Worked example: maturing an antibody Fv against a DUF3617 domain protein

The target is a DUF3617 domain-containing protein from Paracoccaceae, and the binder is an antibody Fv with a heavy chain (HC) and a light chain (LC).

Target sequence: MIARAGLAMALMSGAAIAQTVQPSDFNGDWTAGDPSACVLFRDSENFAMRIENGVMQGLESSCDMRDPVPVRGMGALLFDMSCGGEGETWTYRALFMQDGPDHLILVQDGLAQTLSRCLNTQPSGAGTPSK

Starting antibody, HC then LC: VH: QVQLKESGPGLVAPSQSLSITCTVSGFFLINARIHWVRQPPGKGLEWLGVILSHGKEKYNSALMSRVSISKDNSKSQVFLKMKSLQTDDTAMYYCARVRSSRKTKEYIILYWGQGTSVTVSS VL: QAVVTQESALTTSPGETVTLTCRSSTGAITTSNHANWVQEKPDHLFTGLIGGSGIRIPGVPARFSGSLIGDKAALTITGAQTEDEAIYFCALVLSNVIVFGGGTKLTVL

Predicted starting complex, target first:
């Protein structure tokens, strides 16, 4: 009798599910505020960042999301962020990770944030007359 | 729901250092610039400096040898430190959220903290 | 550098329209100076009113408006109320600096 037969059965724990994420999977409008009342490019507690075509646009900055690197098994990409705003340029490293279809985890500068995909985004120029 | 709240030592002896903490809520500090302003008794407002969203600091040139600003995004805190205090550093100290929209290129002094009183006296 | 000059005091009455002005020693105030108006009430309470030369900050009553008139920035209170008695500061806001005026004491009788 070999009590070690059970060790082979312990290897029946499932393999980690490999997740492949593409940069375009992060496209959208994202807020840490109320996702039903998102506001772009305007001073609001429900401010939304827009990710589109490899660019993350914030209120005071625009960042190119460069050189994506997959993180195995995490649904995540690392980016070299190349940013400009307010007469300055800077760079930083960021992790973008999916948390289902409507949430994203963004890690930068010792901060991890959960952001919600906007359900309804209001234009920044709502108070500015069109000519 | 946006709040800025300053917390400081109240009374400080001359030649000592000042440390004031601005705790913010209702917005993302990592996406915001924070300015520091003071008002000496019976006088107007004096700008001390700014920390930009990405951490770059700028200072009032008359004070820059004595003033430093830093922040901790994860704690939603901005710090003002000032060394070599004199009696004329007695003032109310404020942090303020100033927004600069890239699209419209407009600066707005949007929200003020309630201020904290600092008295420099023996 | 720039000196920002305001009226030291103005007196008005409830229901009247009053205009406070703000002037820069370096030249005309334009939209690139991003004039702001801030209210100080008793116990050193500061509240923003106007930013970006003419943008009313959310929650500010509609009777407050900001404009550029000639070479000056102006704060107009249309139908002043007794609670508008306060000190009003003009500020010119640039990317790296804020320059405050000396403040205008508004008395509402």
């Amino acid at each position: 009798m070999i009590a070690r037969a059970g060790l082979a059965m312990a290897l029946m724990s499932g393999a980690a599910i490999a997740q492949t994420v593409q940069p375009s999977d992060f496209n959208g409008d994202w807020t840490a505020g109320d996702p039903s009342a998102c506001v772009l490019f305007r001073d609001s507690e429900n401010f939304a960042m827009r990710i589109e075509n490899g660019v993350m646009q914030g209120l005071e900055s625009s960042c190119d999301m460069r050189d994506p690197v997959p993180v195995r098994g995490m649904g995540a990409l690392l980016f070299d962020m190349s940013c400009g705003g307010e007469g300055e340029t800077w760079t930083y490293r960021a992790l973008f990770m999916q948390d289902g279809p409507d949430h994203l985890i963004l890690v930068q500068d010792g901060l991890a944030q959960t952001l919600s995909r906007c359900l309804n985004t209001q234009p920044s120029g709502a108070g500015t007359p069109s000519k | 729901q946006v709040q800025l709240k300053e917390s400081g030592p109240g009374l400080v002896a001359p030649s000592q250092s000042l440390s004031i903490t601005c705790t913010v809520s209702g917005f993302f500090l990592i996406n915001a610039r924070i300015h520091w302003v003071r008002q000496p008794p019976g006088k107007g407002l004096e700008w001390l400096g700014v920390i930009l969203s990405h951490g770059k600091e700028k200072y009032n040139s008359a004070l820059m040898s004595r003033v430093s600003i830093s922040k901790d995004n994860s704690k939603s805190q901005v710090f003002l430190k000032m060394k070599s205090l004199q009696t004329d550093d007695t003032a109310m100290y404020y942090c303020a959220r100033v927004r600069s929209s890239r699209k419209t290129k407009e600066y707005i002094i949007l929200y003020w903290g309630q201020g904290t009183s600092v008295t420099v006296s023996s | 550098q720039a000196v920002v000059t305001q009226e030291s005091a103005l007196t008005t009455s409830p229901g009247e329209t009053v205009t406070l002005t703000c002037r820069s020693s370096t030249g005309a105030i334009t939209t690139s100076n991003h004039a702001n108006w801030v209210q100080e009430k008793p116990d050193h309470l500061f509240t923003g009113l106007i930013g970006g030369s003419g943008i009313r900050i959310p929650g500010v009553p509609a009777r407050f408006s900001g404009s550029l008139i000639g070479d000056k920035a102006a704060l107009t209170i249309t139908g002043a109320q007794t609670e508008d008695e306060a000190i009003y500061f003009c500020a010119l806001v640039l990317s790296n600096v804020i320059v405050f005026g000396g403040g205008t004491k508004l008395t509402v009788l």

Structures and changes in binding alike are computed by a model; none of them has been measured. Residues are numbered sequentially along each chain shown, not by an antibody scheme. Binder residues carry the label HC or LC, and residues without a label belong to the target.

The site on the target combines a greasy, partly polar strand surface (Met49, Trp90, Leu106, Gln108, Leu111, Gln113) with many acidic residues: Asp43, Glu45, Glu60, Glu86 and Glu88. In the starting model the heavy chain makes the listed contacts. HC Phe28 lies against Ala32 and Gln113, and HC Ile30 against Gln108 and Leu111. HC Arg33 forms a salt bridge with Glu86, HC Lys58 with Glu88, and HC Arg99 with Asp43. HC His54 packs against Glu88 and Trp90, HC Ser100 hydrogen-bonds to Glu60, and HC Tyr111 to Glu45. Each mutant below is built on the current lead, which at first is the starting antibody.

1. The mutant carries HC Arg102Trp, in CDR-H3. Our calculations indicate that this mutation favors complex formation with the target, so it is carried forward in a new lead. HC Arg102 pairs backbone to backbone with Leu59 and packs on Glu60, Ser61 and Ser62; HC Trp102 holds no steady target contact. The pose shifts, however, and HC Arg97 now forms a salt bridge with Glu45, HC Arg99 hydrogen-bonds to the backbone of Arg42, and HC Tyr111 packs on Glu45. The gain probably comes from these neighbors, where opposite charges meet, rather than from the tryptophan's own contacts.

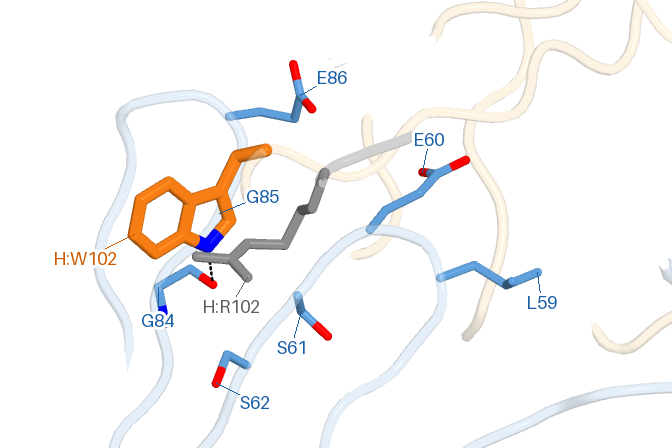
HC Arg102Trp near target residues Leu59, Glu60 and Glu86, with the old side chain in gray, the new one in orange and the target's residues in blue. Throughout, dashed lines are the polar contacts of just the one model drawn; the discussion ignores those that don't recur across predictions.

2. The mutant combines HC Lys56Asp, in CDR-H2, with HC Arg97Lys, in CDR-H3. The pair makes binding much weaker, according to the model, and the current lead stands. HC Lys56 packs on Glu88, whereas HC Asp56 sets a negative charge close to that same acid. HC Arg97 bridges Glu45 and Glu60; HC Lys97 is still positive but pairs with Asp43 instead. Repulsion between HC Asp56 and Glu88 is a likely contributor, though the two mutations are not separated.

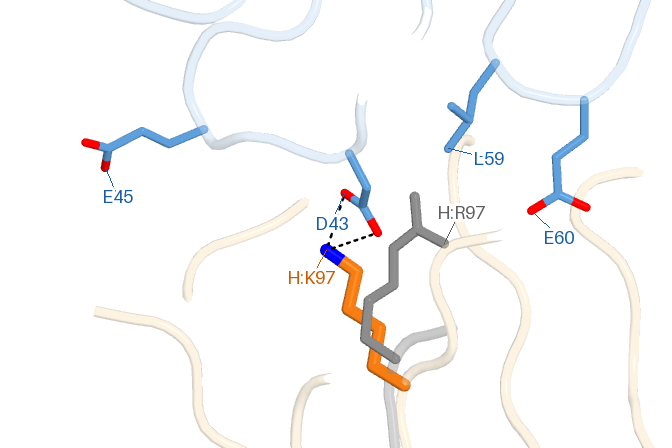
HC Arg97Lys near target residues Asp43, Glu45, Leu59 and Glu60.

3. The mutant combines HC Arg99Thr and HC Ser101Arg, both in CDR-H3. If the pair is tested, it should come out behind the current lead, which is kept. HC Arg99 hydrogen-bonds to the backbone of Arg42; HC Thr99 packs on Asp43 and hydrogen-bonds to Glu60. At position 101, serine and arginine alike only graze Leu59. HC Arg97 switches its salt bridge from Glu45 to Asp43, and HC Val2 and HC Tyr111 no longer pack on Glu45. Losing the positive charge at position 99, so near acidic residues, may be part of the cost.

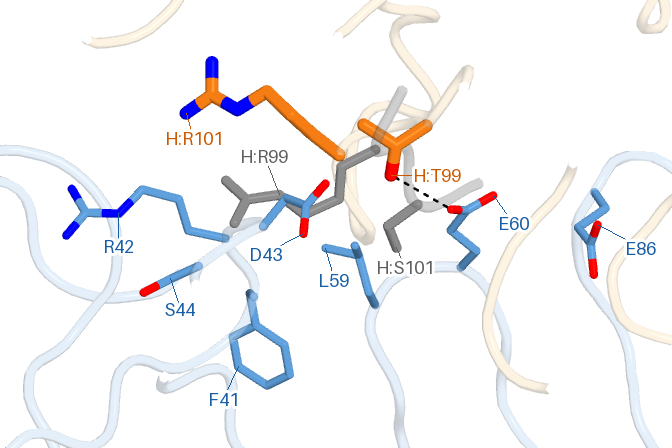
HC Arg99Thr and HC Ser101Arg near target residues Arg42, Asp43, Leu59 and Glu60.

4. The mutant combines HC Arg33Lys, in CDR-H1, with HC Val98Leu, in CDR-H3. As far as binding the target goes, the pair is predicted to be detrimental, and the lead is unchanged. HC Arg33 forms salt bridges with both Glu60 and Glu86, while HC Lys33 keeps only the one with Glu60. Position 98 touches Glu60 lightly with either side chain. Arginine's broader charged group is probably better suited than lysine's single amine to serving two acids at once. HC Arg97 also loses its salt bridge with Glu45, so the blame may be shared.

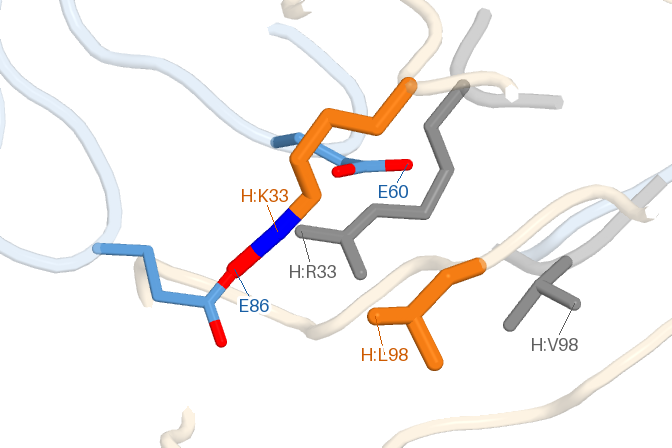
HC Arg33Lys and HC Val98Leu near target residues Glu60 and Glu86.

5. The mutant carries HC Ser53Pro, in CDR-H2. Our calculations indicate that this mutation strongly disfavors complex formation with the target, and it is dropped. HC Ser53 has no steady target contact in the current lead, and HC Pro53 merely brushes Glu60. The damage appears elsewhere as the pose shifts: HC Val2 and HC Arg97 both lose Glu45, and HC Arg99 loses the backbone of Arg42. HC Trp102 packs on Glu60 and Ser61, which evidently does not compensate. Proline's rigid ring may restrict the loop.

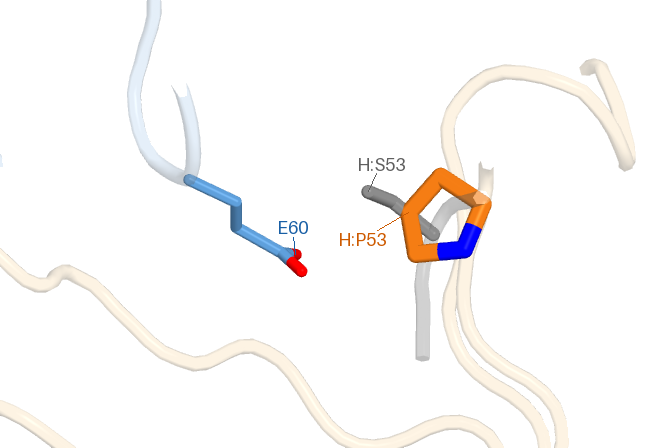
HC Ser53Pro near target residue Glu60.

6. The mutant combines HC Ser53Tyr, in CDR-H2, with HC Leu110Phe, in CDR-H3. The pair makes binding weaker, the model predicts, and the current lead remains in place. Locally, HC Tyr53 looks productive: it hydrogen-bonds to Glu60 and packs on Glu60 and Trp90, where the serine had no steady contact. HC Leu110 brushes Glu45, and HC Phe110 has no steady contact. In the shifted pose HC Arg97 trades Glu45 for Asp43, and the contacts of HC Val2 with Glu45 and of HC Arg99 with Arg42 disappear. The larger tyrosine may gain its contacts at the expense of these.

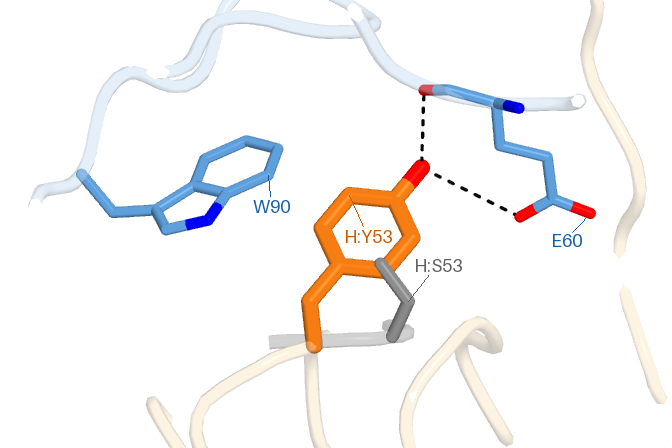
HC Ser53Tyr near target residues Glu60 and Trp90.

7. The mutant carries HC Phe28His, in CDR-H1. If it is tested, it should come out level with the current lead, so it is not carried forward. HC Phe28 packs on Ala32 and Gln113; HC His28 keeps Ala32 but not Gln113. HC Leu52 now packs on Glu88, while HC Val2 leaves Glu45 and HC Arg99 leaves the backbone of Arg42. The edge of the site seems to tolerate a more polar ring here, with small gains and losses roughly in balance.

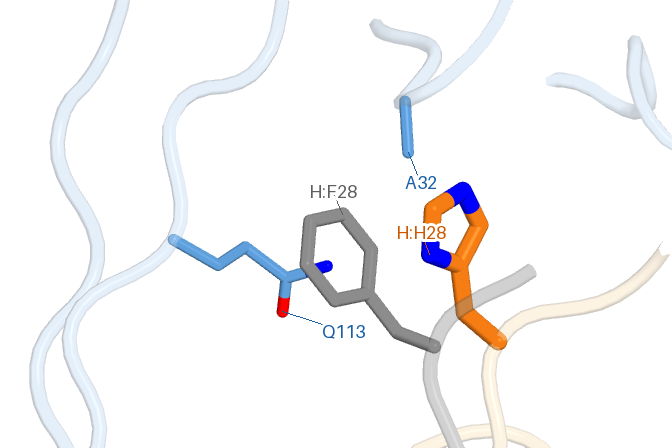
HC Phe28His near target residues Ala32 and Gln113.

8. The mutant carries HC Ile108Thr, in CDR-H3. As far as binding the target goes, this mutation is predicted to be detrimental, and the lead does not change. HC Ile108 only skims Arg42, and HC Thr108 has no steady target contact. HC Trp102 gains a hydrogen bond to the backbone of Gly58 and packs on Glu60 and Ser61, but HC Arg97 loses its salt bridge with Glu45, and HC Val2 and HC Arg99 lose contacts too. Threonine is smaller and more polar than isoleucine, which may leave the loop less well supported.

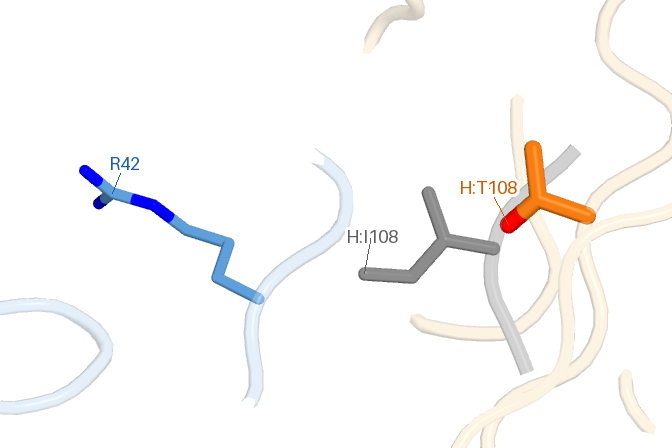
HC Ile108Thr near target residue Arg42.

9. The mutant combines HC Phe28Leu and HC Asn31Tyr, both in CDR-H1. Our calculations indicate that the pair favors complex formation with the target, and both mutations enter the new lead. HC Asn31 hydrogen-bonds to Gln113; HC Tyr31 keeps that bond and also packs on Phe47 and Met49. HC Leu28 makes only light contact with Ala32, Phe47 and Gln113, less than the phenylalanine did. The aromatic ring of HC Tyr31 on a greasy patch is the likelier source of the gain, although the pair is tested together. The pose also shifts, with HC Arg97 moving from Glu45 to Asp43.

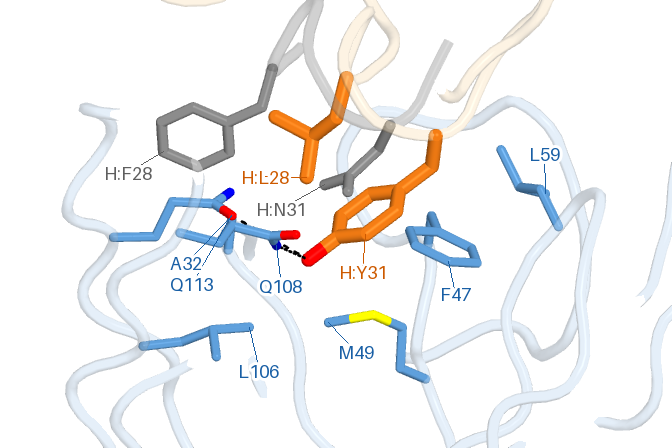
HC Asn31Tyr and HC Phe28Leu near target residues Phe47, Met49 and Gln113.

10. The mutant combines HC Tyr31Asn, which restores the earlier residue in CDR-H1, with HC Glu106Asn, in CDR-H3. The pair makes binding weaker, by prediction, and the current lead keeps HC Tyr31. HC Asn31 has only light contacts with Phe47, Leu59 and Glu60, and loses both the packing on Met49 and the hydrogen bond to Gln113. Position 106 has no steady contact before or after. The backbone of HC Ser100 also lets go of Glu60. The loss of the aromatic ring is a reasonable explanation, but HC Glu106Asn cannot be excluded.

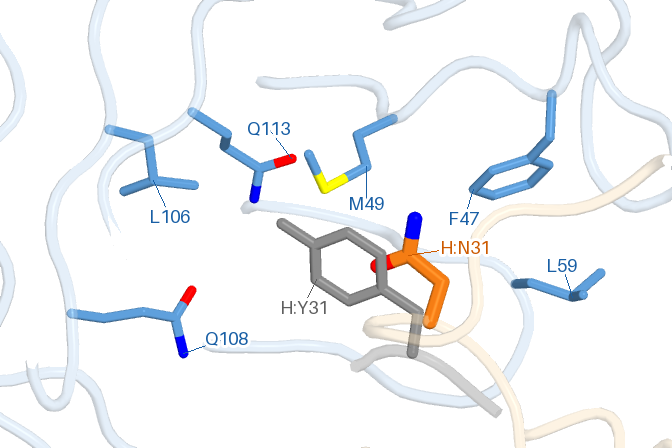
HC Tyr31Asn near target residues Phe47, Met49 and Gln113.

11. The mutant combines HC Ser101Thr and HC Tyr111Asn, both in CDR-H3. If the pair is tested, it should come out far behind the current lead, which is retained. HC Thr101 packs on Leu59, which HC Ser101 only grazes, so the local change there looks favorable. HC Tyr111 lightly touches Asp43, and HC Asn111 has no steady contact. More telling, HC Arg97 loses a salt bridge with Glu60, and the backbones of HC Gly26 and HC Ser100 lose hydrogen bonds to Glu45 and Glu60. Replacing a large aromatic residue with a small polar one may unsettle the loop, but the pair is not resolved.

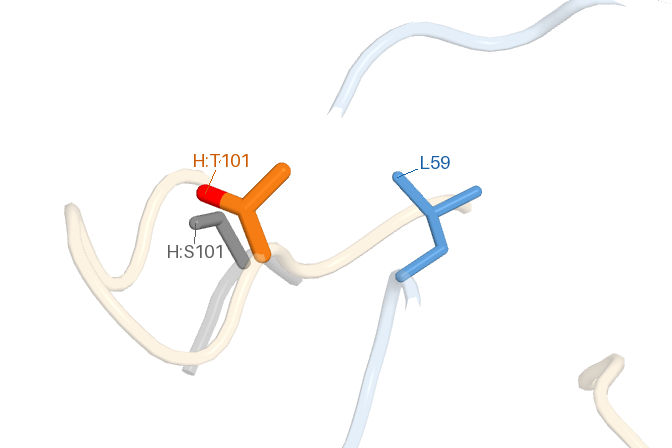
HC Ser101Thr near target residue Leu59.

12. The mutant combines HC Leu52Glu, in CDR-H2, with HC Arg99Ala, in CDR-H3. As far as binding the target goes, the pair is predicted to be detrimental, and neither mutation is kept. HC Leu52 packs on Glu86 and Glu88; HC Glu52 brings a like charge close to Glu88. HC Arg99 lightly touches Phe41 and Glu60, while HC Ala99 packs on Asp43. HC Ser53 loses its hydrogen bonds to Glu86, though HC Tyr107 gains one. Charge repulsion at position 52 and a lost positive charge at position 99 both plausibly contribute.

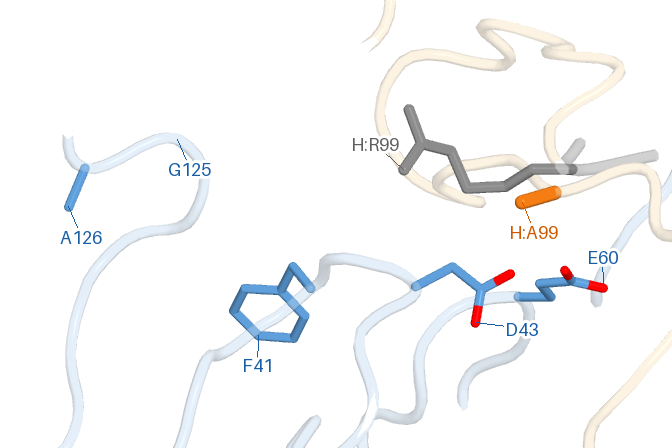
HC Arg99Ala near target residues Phe41, Asp43 and Glu60.

13. The mutant combines LC Asn33His, in CDR-L1, with LC Val93Ile, in CDR-L3. Our calculations indicate that the pair favors complex formation with the target, and both mutations join the new lead. Neither position has a steady target contact before or after. The pose shifts: HC Tyr107 gains a hydrogen bond to the backbone of Gly87, while HC Trp102 gives up its contacts with Gly58, Glu60 and Ser61. These contacts do not clearly explain the improvement, nor do they show which mutation matters.

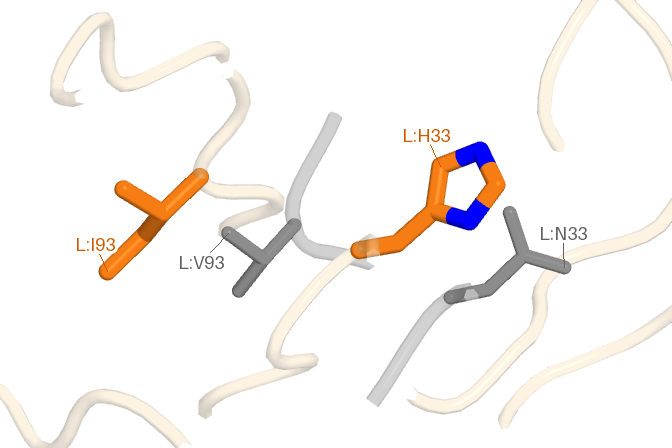
LC Asn33His and LC Val93Ile, with no target residue close enough to be drawn.

14. The mutant combines HC Ser101Asp and HC Leu110Ala, both in CDR-H3. The pair makes binding no different, the model predicts, and the current lead stays as it is. HC Ser101 brushes Asp43, while HC Asp101 brushes Gly127 instead. Position 110 has no steady contact with either residue. HC Arg99 no longer packs on Leu59, but LC Arg56 now packs on Ser130. With so little contact at either position, a neutral result is unsurprising.

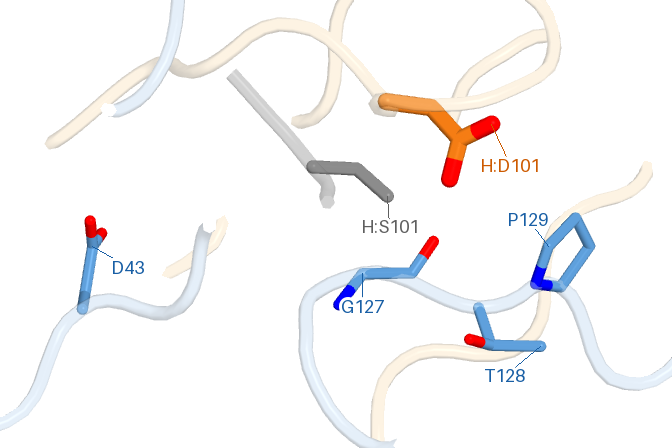
HC Ser101Asp near target residues Asp43, Gly127, Thr128 and Pro129.

15. The mutant combines LC Ser53Gly, in CDR-L2, with LC Leu94Tyr, in CDR-L3. If the pair is tested, it should come out behind the current lead, which is kept. None of the old or new side chains has a steady target contact. The visible losses are on the heavy chain: HC Arg33 no longer packs on Glu86, and HC Tyr107 loses its hydrogen bond to the backbone of Gly87. The effect is therefore indirect, and the contacts do not say which mutation causes it.

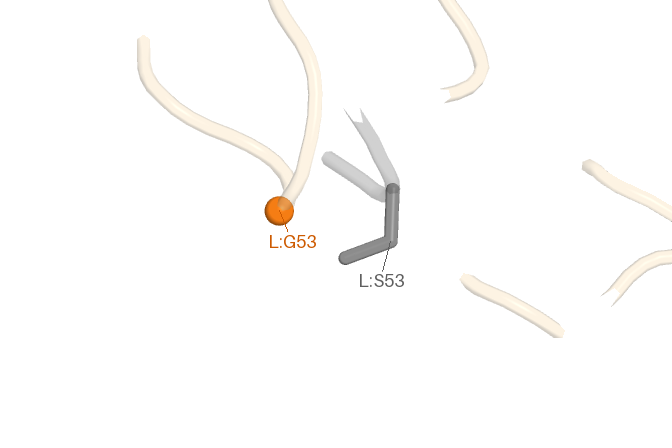
LC Ser53Gly, with no target residue close enough to be drawn.

16. The mutant carries HC Arg99Tyr, in CDR-H3. As far as binding the target goes, this mutation is predicted to be detrimental, and arginine stays. HC Tyr99 packs on Asp43, Leu59 and Glu60 just as HC Arg99 does, and adds a hydrogen bond to the backbone of Phe41. HC Trp102 also regains contacts with Gly58, Glu60 and Ser61, while HC Tyr107 loses the backbone of Gly87. Since the local packing survives, the missing positive charge beside Asp43 and Glu60 is a likely reason for the decline.

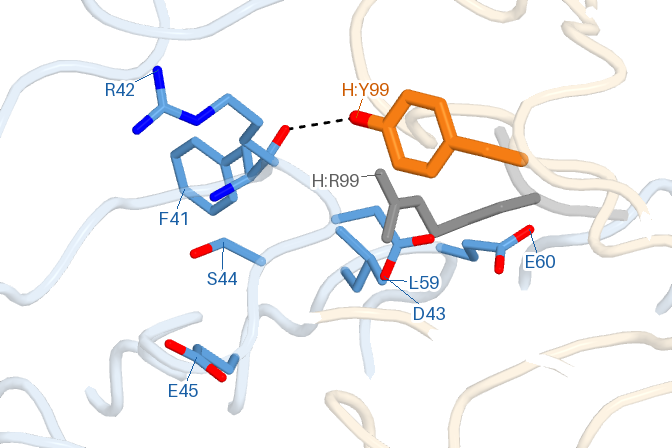
HC Arg99Tyr near target residues Phe41, Asp43, Leu59 and Glu60.

The best design is thus the lead from mutant 13, which carries HC Phe28Leu, HC Asn31Tyr, HC Arg102Trp, LC Asn33His and LC Val93Ile. It is predicted to bind far better than the starting antibody.

Final antibody, HC then LC: VH: QVQLKESGPGLVAPSQSLSITCTVSGFLLIYARIHWVRQPPGKGLEWLGVILSHGKEKYNSALMSRVSISKDNSKSQVFLKMKSLQTDDTAMYYCARVRSSWKTKEYIILYWGQGTSVTVSS VL: QAVVTQESALTTSPGETVTLTCRSSTGAITTSHHANWVQEKPDHLFTGLIGGSGIRIPGVPARFSGSLIGDKAALTITGAQTEDEAIYFCALILSNVIVFGGGTKLTVL

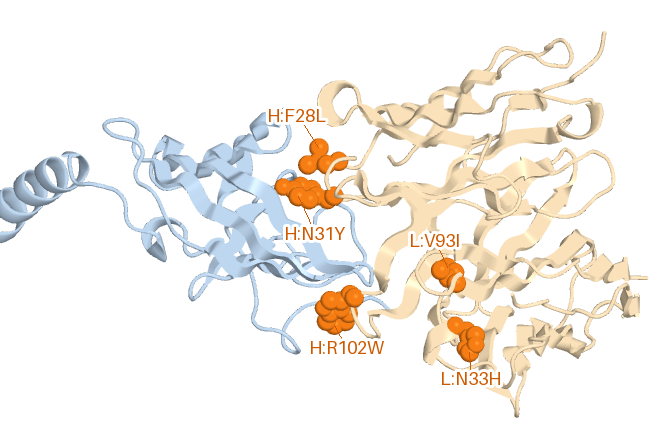
The whole final complex, with the target in pale blue, the binder in pale orange and the side chains that differ from the start as orange spheres.

What this target wants from a binder

The predictions favor a heavy chain that answers the target's acids with positive charge. HC Arg33 serves Glu60 and Glu86, and HC Lys56 and HC Lys58 serve Glu88. Arginine is preferred at HC 99: threonine, alanine and tyrosine all fare worse, though only tyrosine is tried alone. Acidic side chains at HC 52 and HC 56 are best avoided, since both face Glu88, although each is tried only alongside another mutation.

The greasy strands favor HC Ile30 and an aromatic, hydrogen-bonding residue at HC 31. Tyrosine beats asparagine there in both directions, each time with a companion mutation. HC 28 is more forgiving. Tryptophan is favored over arginine at HC 102, and in the final model it packs on Phe41 and Arg42.

At HC 53 the small serine is worth keeping, as it hydrogen-bonds to Glu86 in the final model; proline is strongly disfavored, and tyrosine fares worse in a pair. HC Ile108 is also preferred over threonine despite its slight contact. The light chain matters mostly indirectly, so changes there call for testing one at a time. Across the site, a new local contact is no guarantee of better predicted binding if the shifted pose gives up others.